# Minibinder mutations against tick Cu-Zn superoxide dismutase

The target is superoxide dismutase [Cu-Zn] from hard ticks (Ixodidae).

Target sequence: MKNLLMFHLAAAILSALSAQQDIRKAVCVFQGSNISGSVTFRQDPGENMTVEGNITGLPKGPHGFHVHQYGDLRNGCASTGGHYNPLNKSHGAPDAAERHVGDLGNINASESGPLSFCLSDQLLNLTGENSIIGRAIVVHAEEDDLGLGNHSQSLTTGNAGARLACCVIGIAAS

Starting binder sequence: QEYPFDQLENSPVLSEKDRQEVREQRQKYRELLKQSAGKSKGERQDAILAMLAKMPNPELAKLLAGAFF

Modelled complex:
């Protein structure tokens, strides 16, 4: 009896640990009538995040692209909060030492066509305390000034303007 | 340019009192745009922030700010 109980307890612990280690892919789906598509996130253990997107309906030009704190769409994109900032930093470019965890810079839509992009990021994680699972992606109307603008909001929002589209970041199937 | 208000005016989770406040802020925003003609993007954003700071309901003001920024 004691050996069988210890085996079942050990198996349960190992199963729980394995389940937590399985999150290697996430997805965020834009389901609006005007702006649609998806962003996928892939991360192997110890690696940088690969972020790939395919988005239709964005106006031509640069658009601020960020992870926001809350995957809360009860009031559309308005209820997603600010940029995901668990490290309590100022807004910056993705390659800056001073940035929000959610600061992914700009994505650039060409002449009214579908936008496809792929980027790598060193701060995003799918596991651990600062995981982006359950947070939101927001695509903004205007260019993110990367914290380098001549305006007080440069260090908070990047002056990227209104929120055009957003989605909740969920665990993806393989 | 008014889609921040469209979303909140029709929100199923806001009270009718809050939706009415959003409609009032839309009218103030239209006046703000007339007075801001020819101003820079930063000056317009500062004016919007000033408008929101005067709102009597600070939680609704935060939500409107989230629609603009």

All structures and effects on binding described here are computed predictions, not measurements.

## S11D and D46I

Let's start with S11D and D46I, which together are predicted to hurt binding badly. In the starting binder, loop residue S11 hydrogen-bonds to target N75, while D46 in helix 3 hydrogen-bonds to target H151 and rests against it. Aspartate adds a charge at the first site, and isoleucine removes side-chain hydrogen bonding at the second. Either could matter, but the candidate has no reliable pose to inspect. The starting design remains the current lead.

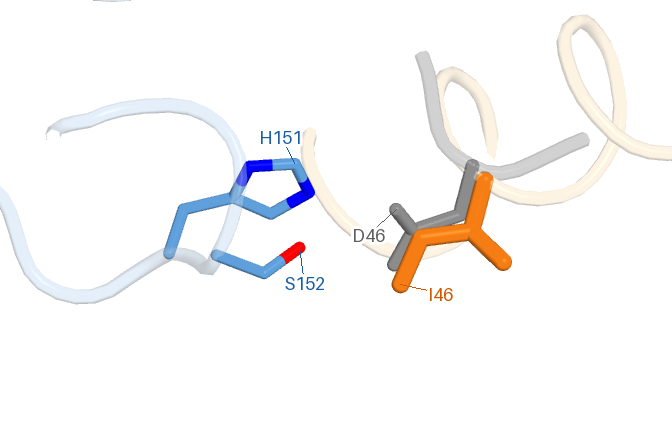
D46I, overlaid on the earlier pose near target H151 and S152, with the old side chain gray, the new one orange and target residues blue. Only one of the repeated predictions is pictured each time, with dashes for its possible hydrogen bonds; only those that persist from model to model count as bonds in the text.

## S11A and G42A

With S11A and G42A, predicted target engagement falls far below that of the current lead. Alanine lacks the hydroxyl that S11 offers target N75. It also adds a methyl group in helix 3, where the G42 backbone hydrogen-bonds to target H151. The new binding mode is uncertain, and neither mutation is kept.

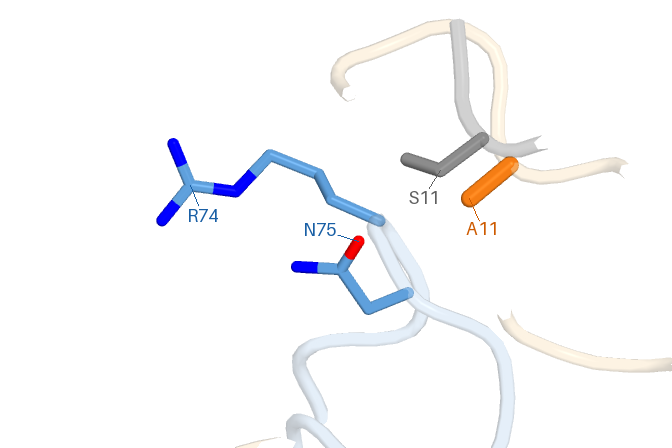
S11A beside target R74 and N75.

## L8N

The L8N candidate is predicted to bind far less tightly than the current lead. L8, in helix 1, lies against target N75. Asparagine is similar in size but polar, so this spot probably needs a hydrophobic side chain, whether for the contact or for the binder's own fold. The candidate cannot be placed with confidence, and leucine stays.

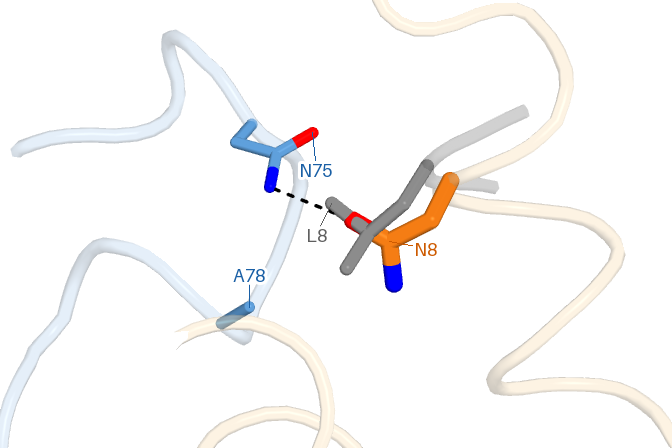
L8N with target N75 and A78.

## P12L

Next is P12L, which is predicted to help binding. Loop residue P12 makes no consistent target contact, whereas L12 forms a backbone-to-backbone hydrogen bond with target R74. A plausible reason is that replacing proline frees a backbone NH and relaxes the loop.

Elsewhere, binder P4 meets target A162, and binder Q7 moves its hydrogen bond from the backbone of target N75 to that of C77. Binder L49 and L63 lose their packing against target Q153 and A78, respectively. This candidate becomes the current lead.

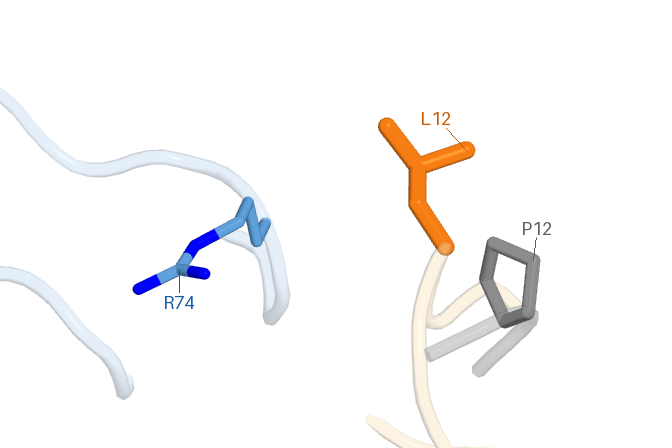
P12L next to target R74.

## F69Y

The modelled effect of F69Y is reduced engagement relative to the current lead. Either ring at the binder's C-terminus only grazes target H140, Q153, T157, G161 and R163, and binder A67 gains a contact with target A78. These contacts do not explain the decline. F69 is retained.

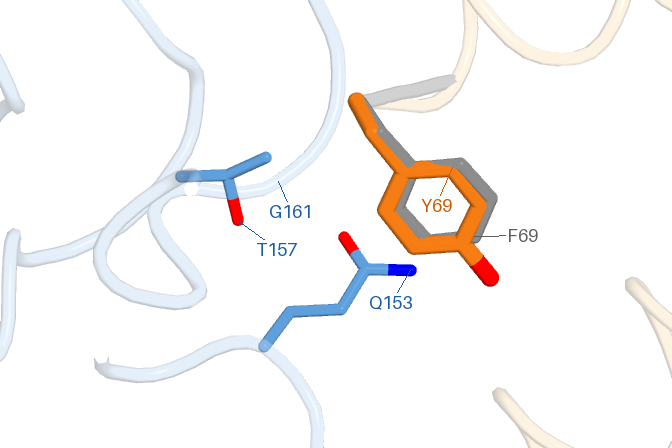
F69Y near target Q153, T157 and G161.

## V13L and F68V

The candidate with V13L and F68V is expected to bind much more weakly than the current lead. Loop position 13 still leans on target R74, and position 68 in helix 4 keeps its backbone bond to target A162.

The changes lie elsewhere. Binder R44, D46 and F69 gain polar contacts, but helix 1 loses those of Y3 with target L164 and Q7 with target C77. This suggests that extra polar contacts cannot make up for a poorly seated helix 1. Both mutations are dropped.

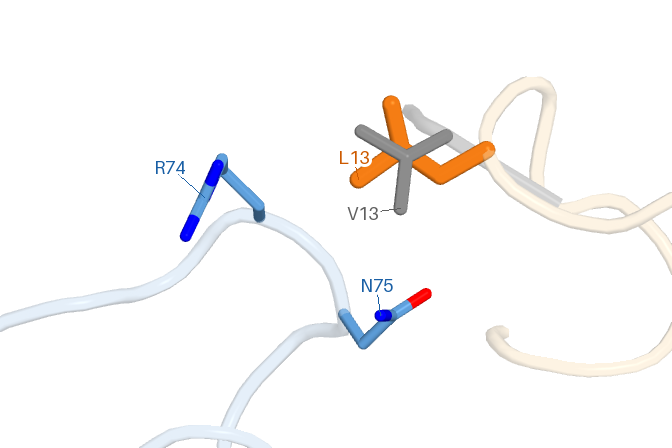
V13L with target R74 and N75.

## Y3V, V13W and A67K

Consider Y3V, V13W and A67K, a combination predicted to hurt binding severely. In the current lead, Y3 touches target L164, V13 touches target R74, and A67 pairs its backbone with that of target R163. Valine shortens the first side chain, tryptophan greatly enlarges the second, and lysine brings positive charge near an arginine. No dependable pose emerges to separate these possible causes, and the lead is unchanged.

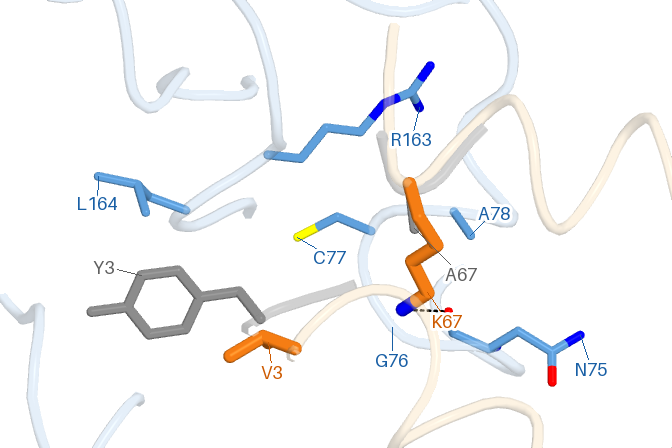
A67K and Y3V with target N75 to A78, R163 and L164.

## A65E and G66A

With A65E and G66A, computed engagement improves over the current lead. Both sit in helix 4, where position 65 has no stable target contact before or after. A66 keeps the backbone hydrogen bond to target R163 and adds packing against target A78, while binder D46 regains its bond to target H151. The methyl group may fill a small gap and steady the helix, though E65 could also contribute. Both mutations join the lead.

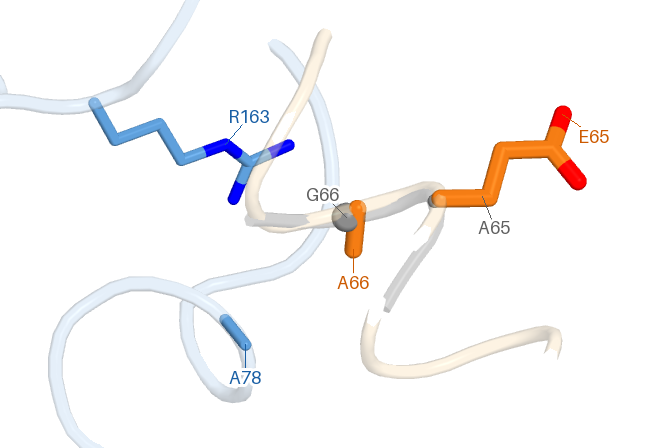
G66A and A65E with target A78 and R163.

## Y3R and L14E

The Y3R and L14E candidate is predicted to bind far less tightly than the current lead. R3 still reaches target L164, but E14 gives up the faint contact that this loop leucine has with target N75. Binder Q7 lets go of target C77, and binder S11 loses its bond to the backbone of target R74. The new charges may unsettle helix 1 and the following loop. Neither is carried forward.

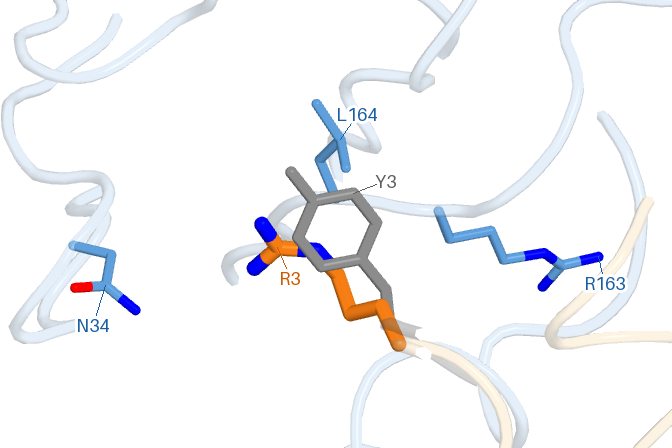
Y3R near target N34, R163 and L164.

## L63I and A66E

Now take L63I and A66E, which leave predicted binding about the same. In helix 4, I63 keeps leucine's contact with target N75 but loses the one with A78. E66 preserves alanine's contacts and adds a salt bridge to target R163, and binder K41 gains contacts with target E142 and E143. Gains and losses may cancel. The current lead keeps L63 and A66.

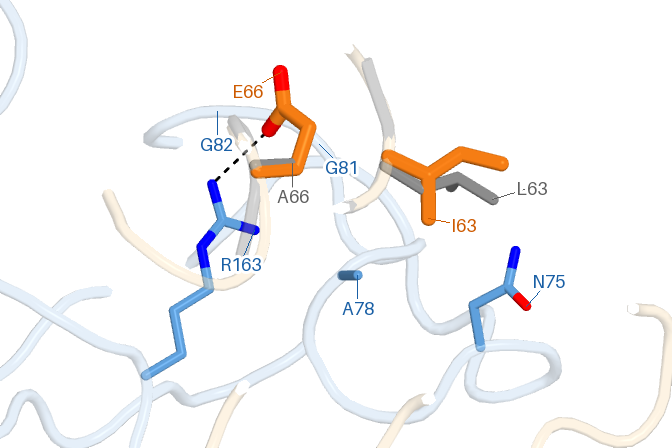
A66E and L63I with target residues including N75, A78 and R163.

## L14F, K28R and L49R

Together, L14F, K28R and L49R lower modelled engagement relative to the current lead. Two marginal contacts become firmer: F14 settles against target N75, and R49 in helix 3 hydrogen-bonds to target Q153. Position 28 in helix 2 still has no lasting target contact. However, binder S11 loses its packing against target N75, and binder D46 its bond to target H151, which may outweigh the gains. The lead stands.

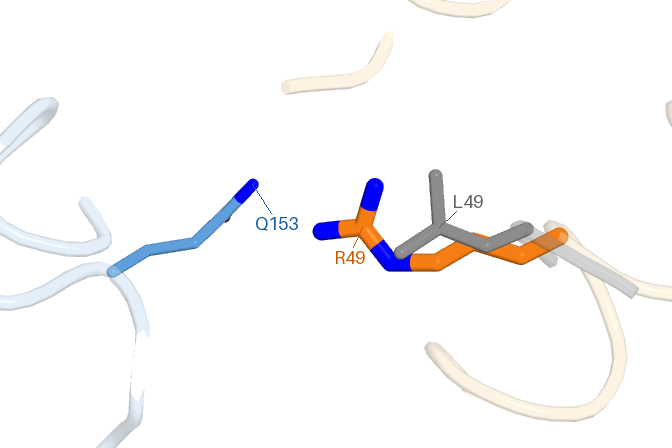
L49R beside target Q153.

## V13N and G42A

The candidate carrying V13N and G42A is expected to bind much less tightly than the current lead. Position 13 still rests on target R74 and position 42 still brushes target H151, so the contacts offer no explanation. Asparagine may be a poorer partner than valine for the arginine's hydrocarbon stem, but its effect cannot be separated from that of G42A. Both are discarded.

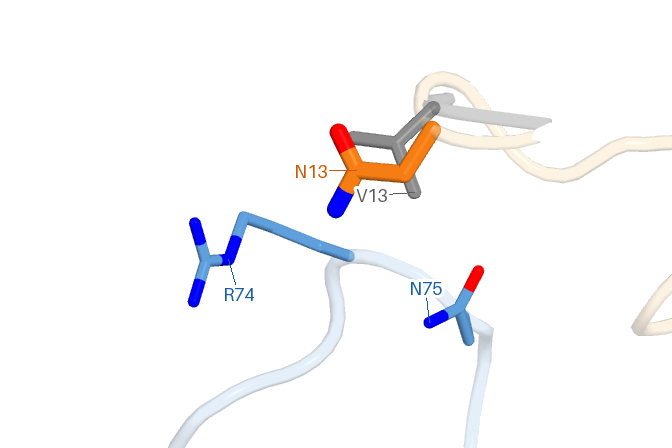
V13N with target R74 and N75.

## L8A, A66S and F68A

Let's turn to L8A, A66S and F68A, which are predicted to weaken binding sharply. S66 and A68 preserve the existing contacts with target A78, R163 and A162. A8 no longer reaches target N75, and binder S11 loses its bond to the backbone of target R74. As with L8N, the loss of leucine is a likely cause, although the helix 4 mutations may share the blame. None is adopted.

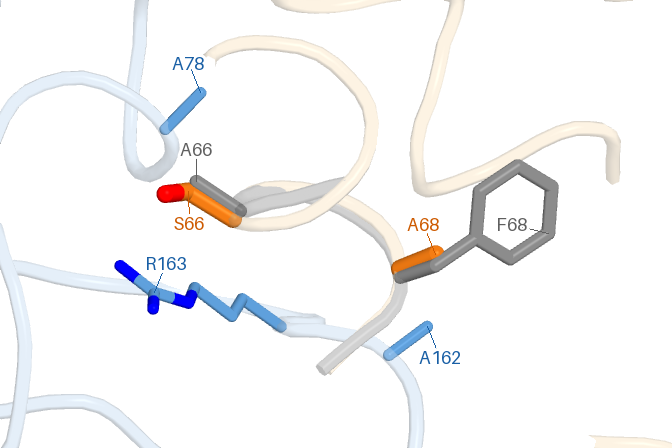
A66S and F68A with target A78, A162 and R163.

## P4D, V13Q and Q45E

With P4D, V13Q and Q45E, computed engagement drops far below that of the current lead. The first two put polar groups where P4 and V13 pack against target A162 and R74. The third turns the helix 3 amide that hydrogen-bonds to target N159 into an acid. Any of these could be costly, but the pose is too uncertain to say which. The lead is unchanged.

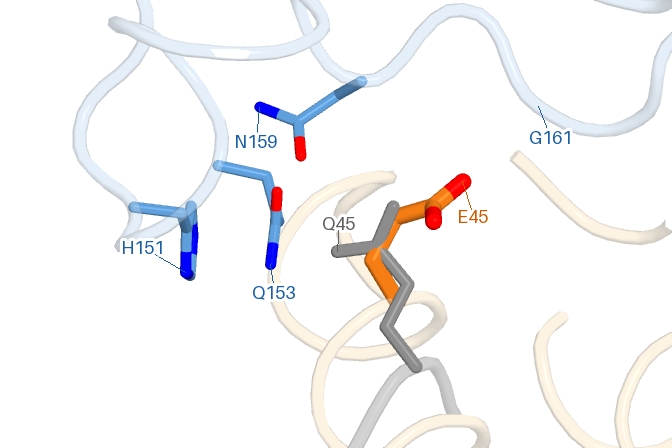
Q45E near target H151, Q153, N159 and G161.

## G42H, Q45N and M51F

The G42H, Q45N and M51F candidate is predicted to bind more tightly than the current lead. All three lie in helix 3. H42 packs against target H151, which glycine only skims. The shorter N45 loses the hydrogen bond to target N159, and position 51 has no regular target contact in either form.

Binder R44 gains a salt bridge to target E142, while S11 loses its packing on target N75 and D46 its bond to target H151. The histidine contact and salt bridge may drive the gain, but no mutation is tested alone. All three are kept.

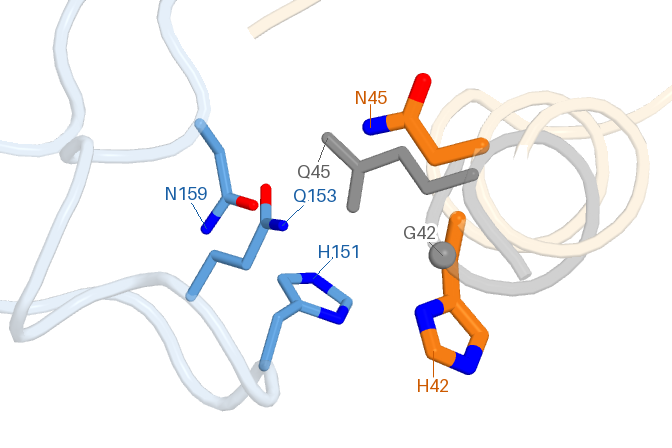
Q45N and G42H with target H151, Q153 and N159.

## The resulting design

The best design overall carries P12L, G42H, Q45N, M51F, A65E and G66A. It is predicted to bind far better than the starting binder, with a confidently modelled interface.

Final sequence: QEYPFDQLENSLVLSEKDRQEVREQRQKYRELLKQSAGKSKHERNDAILAFLAKMPNPELAKLLEAAFF

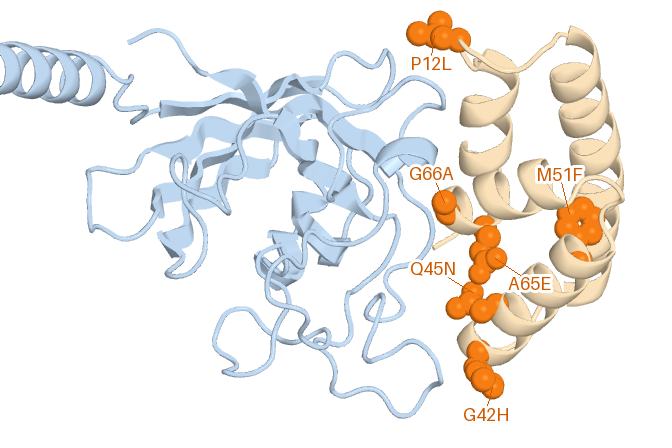
The whole final complex, with the target pale blue, the binder pale orange and side chains that differ from the start as orange spheres.

## What this target wants

The site is mostly loops, and the predictions favor backbone hydrogen bonds supported by close packing. Along target R74 to A78, that means hydrogen-bonding side chains at binder Q7 and S11, leucine at 8, leucine over proline at 12, and compact valine at 13. Binder Y3 and P4 supply uncharged packing against target L164 and A162.

In helix 4, the backbone of binder residues 66 to 68 holds target A162 and R163, while nonpolar L63 and A66 cover target N75 and A78. In helix 3, the favored design sets H42 against target H151 and offers positive K41 and R44 to target E142.

The predictions argue against asparagine at binder position 8 and tyrosine at 69. Every candidate that replaces Y3, S11, V13 or F68 also fares far worse, though always alongside other mutations. Above all, they favor keeping helix 1 and its loop seated over trading those contacts for new polar ones elsewhere.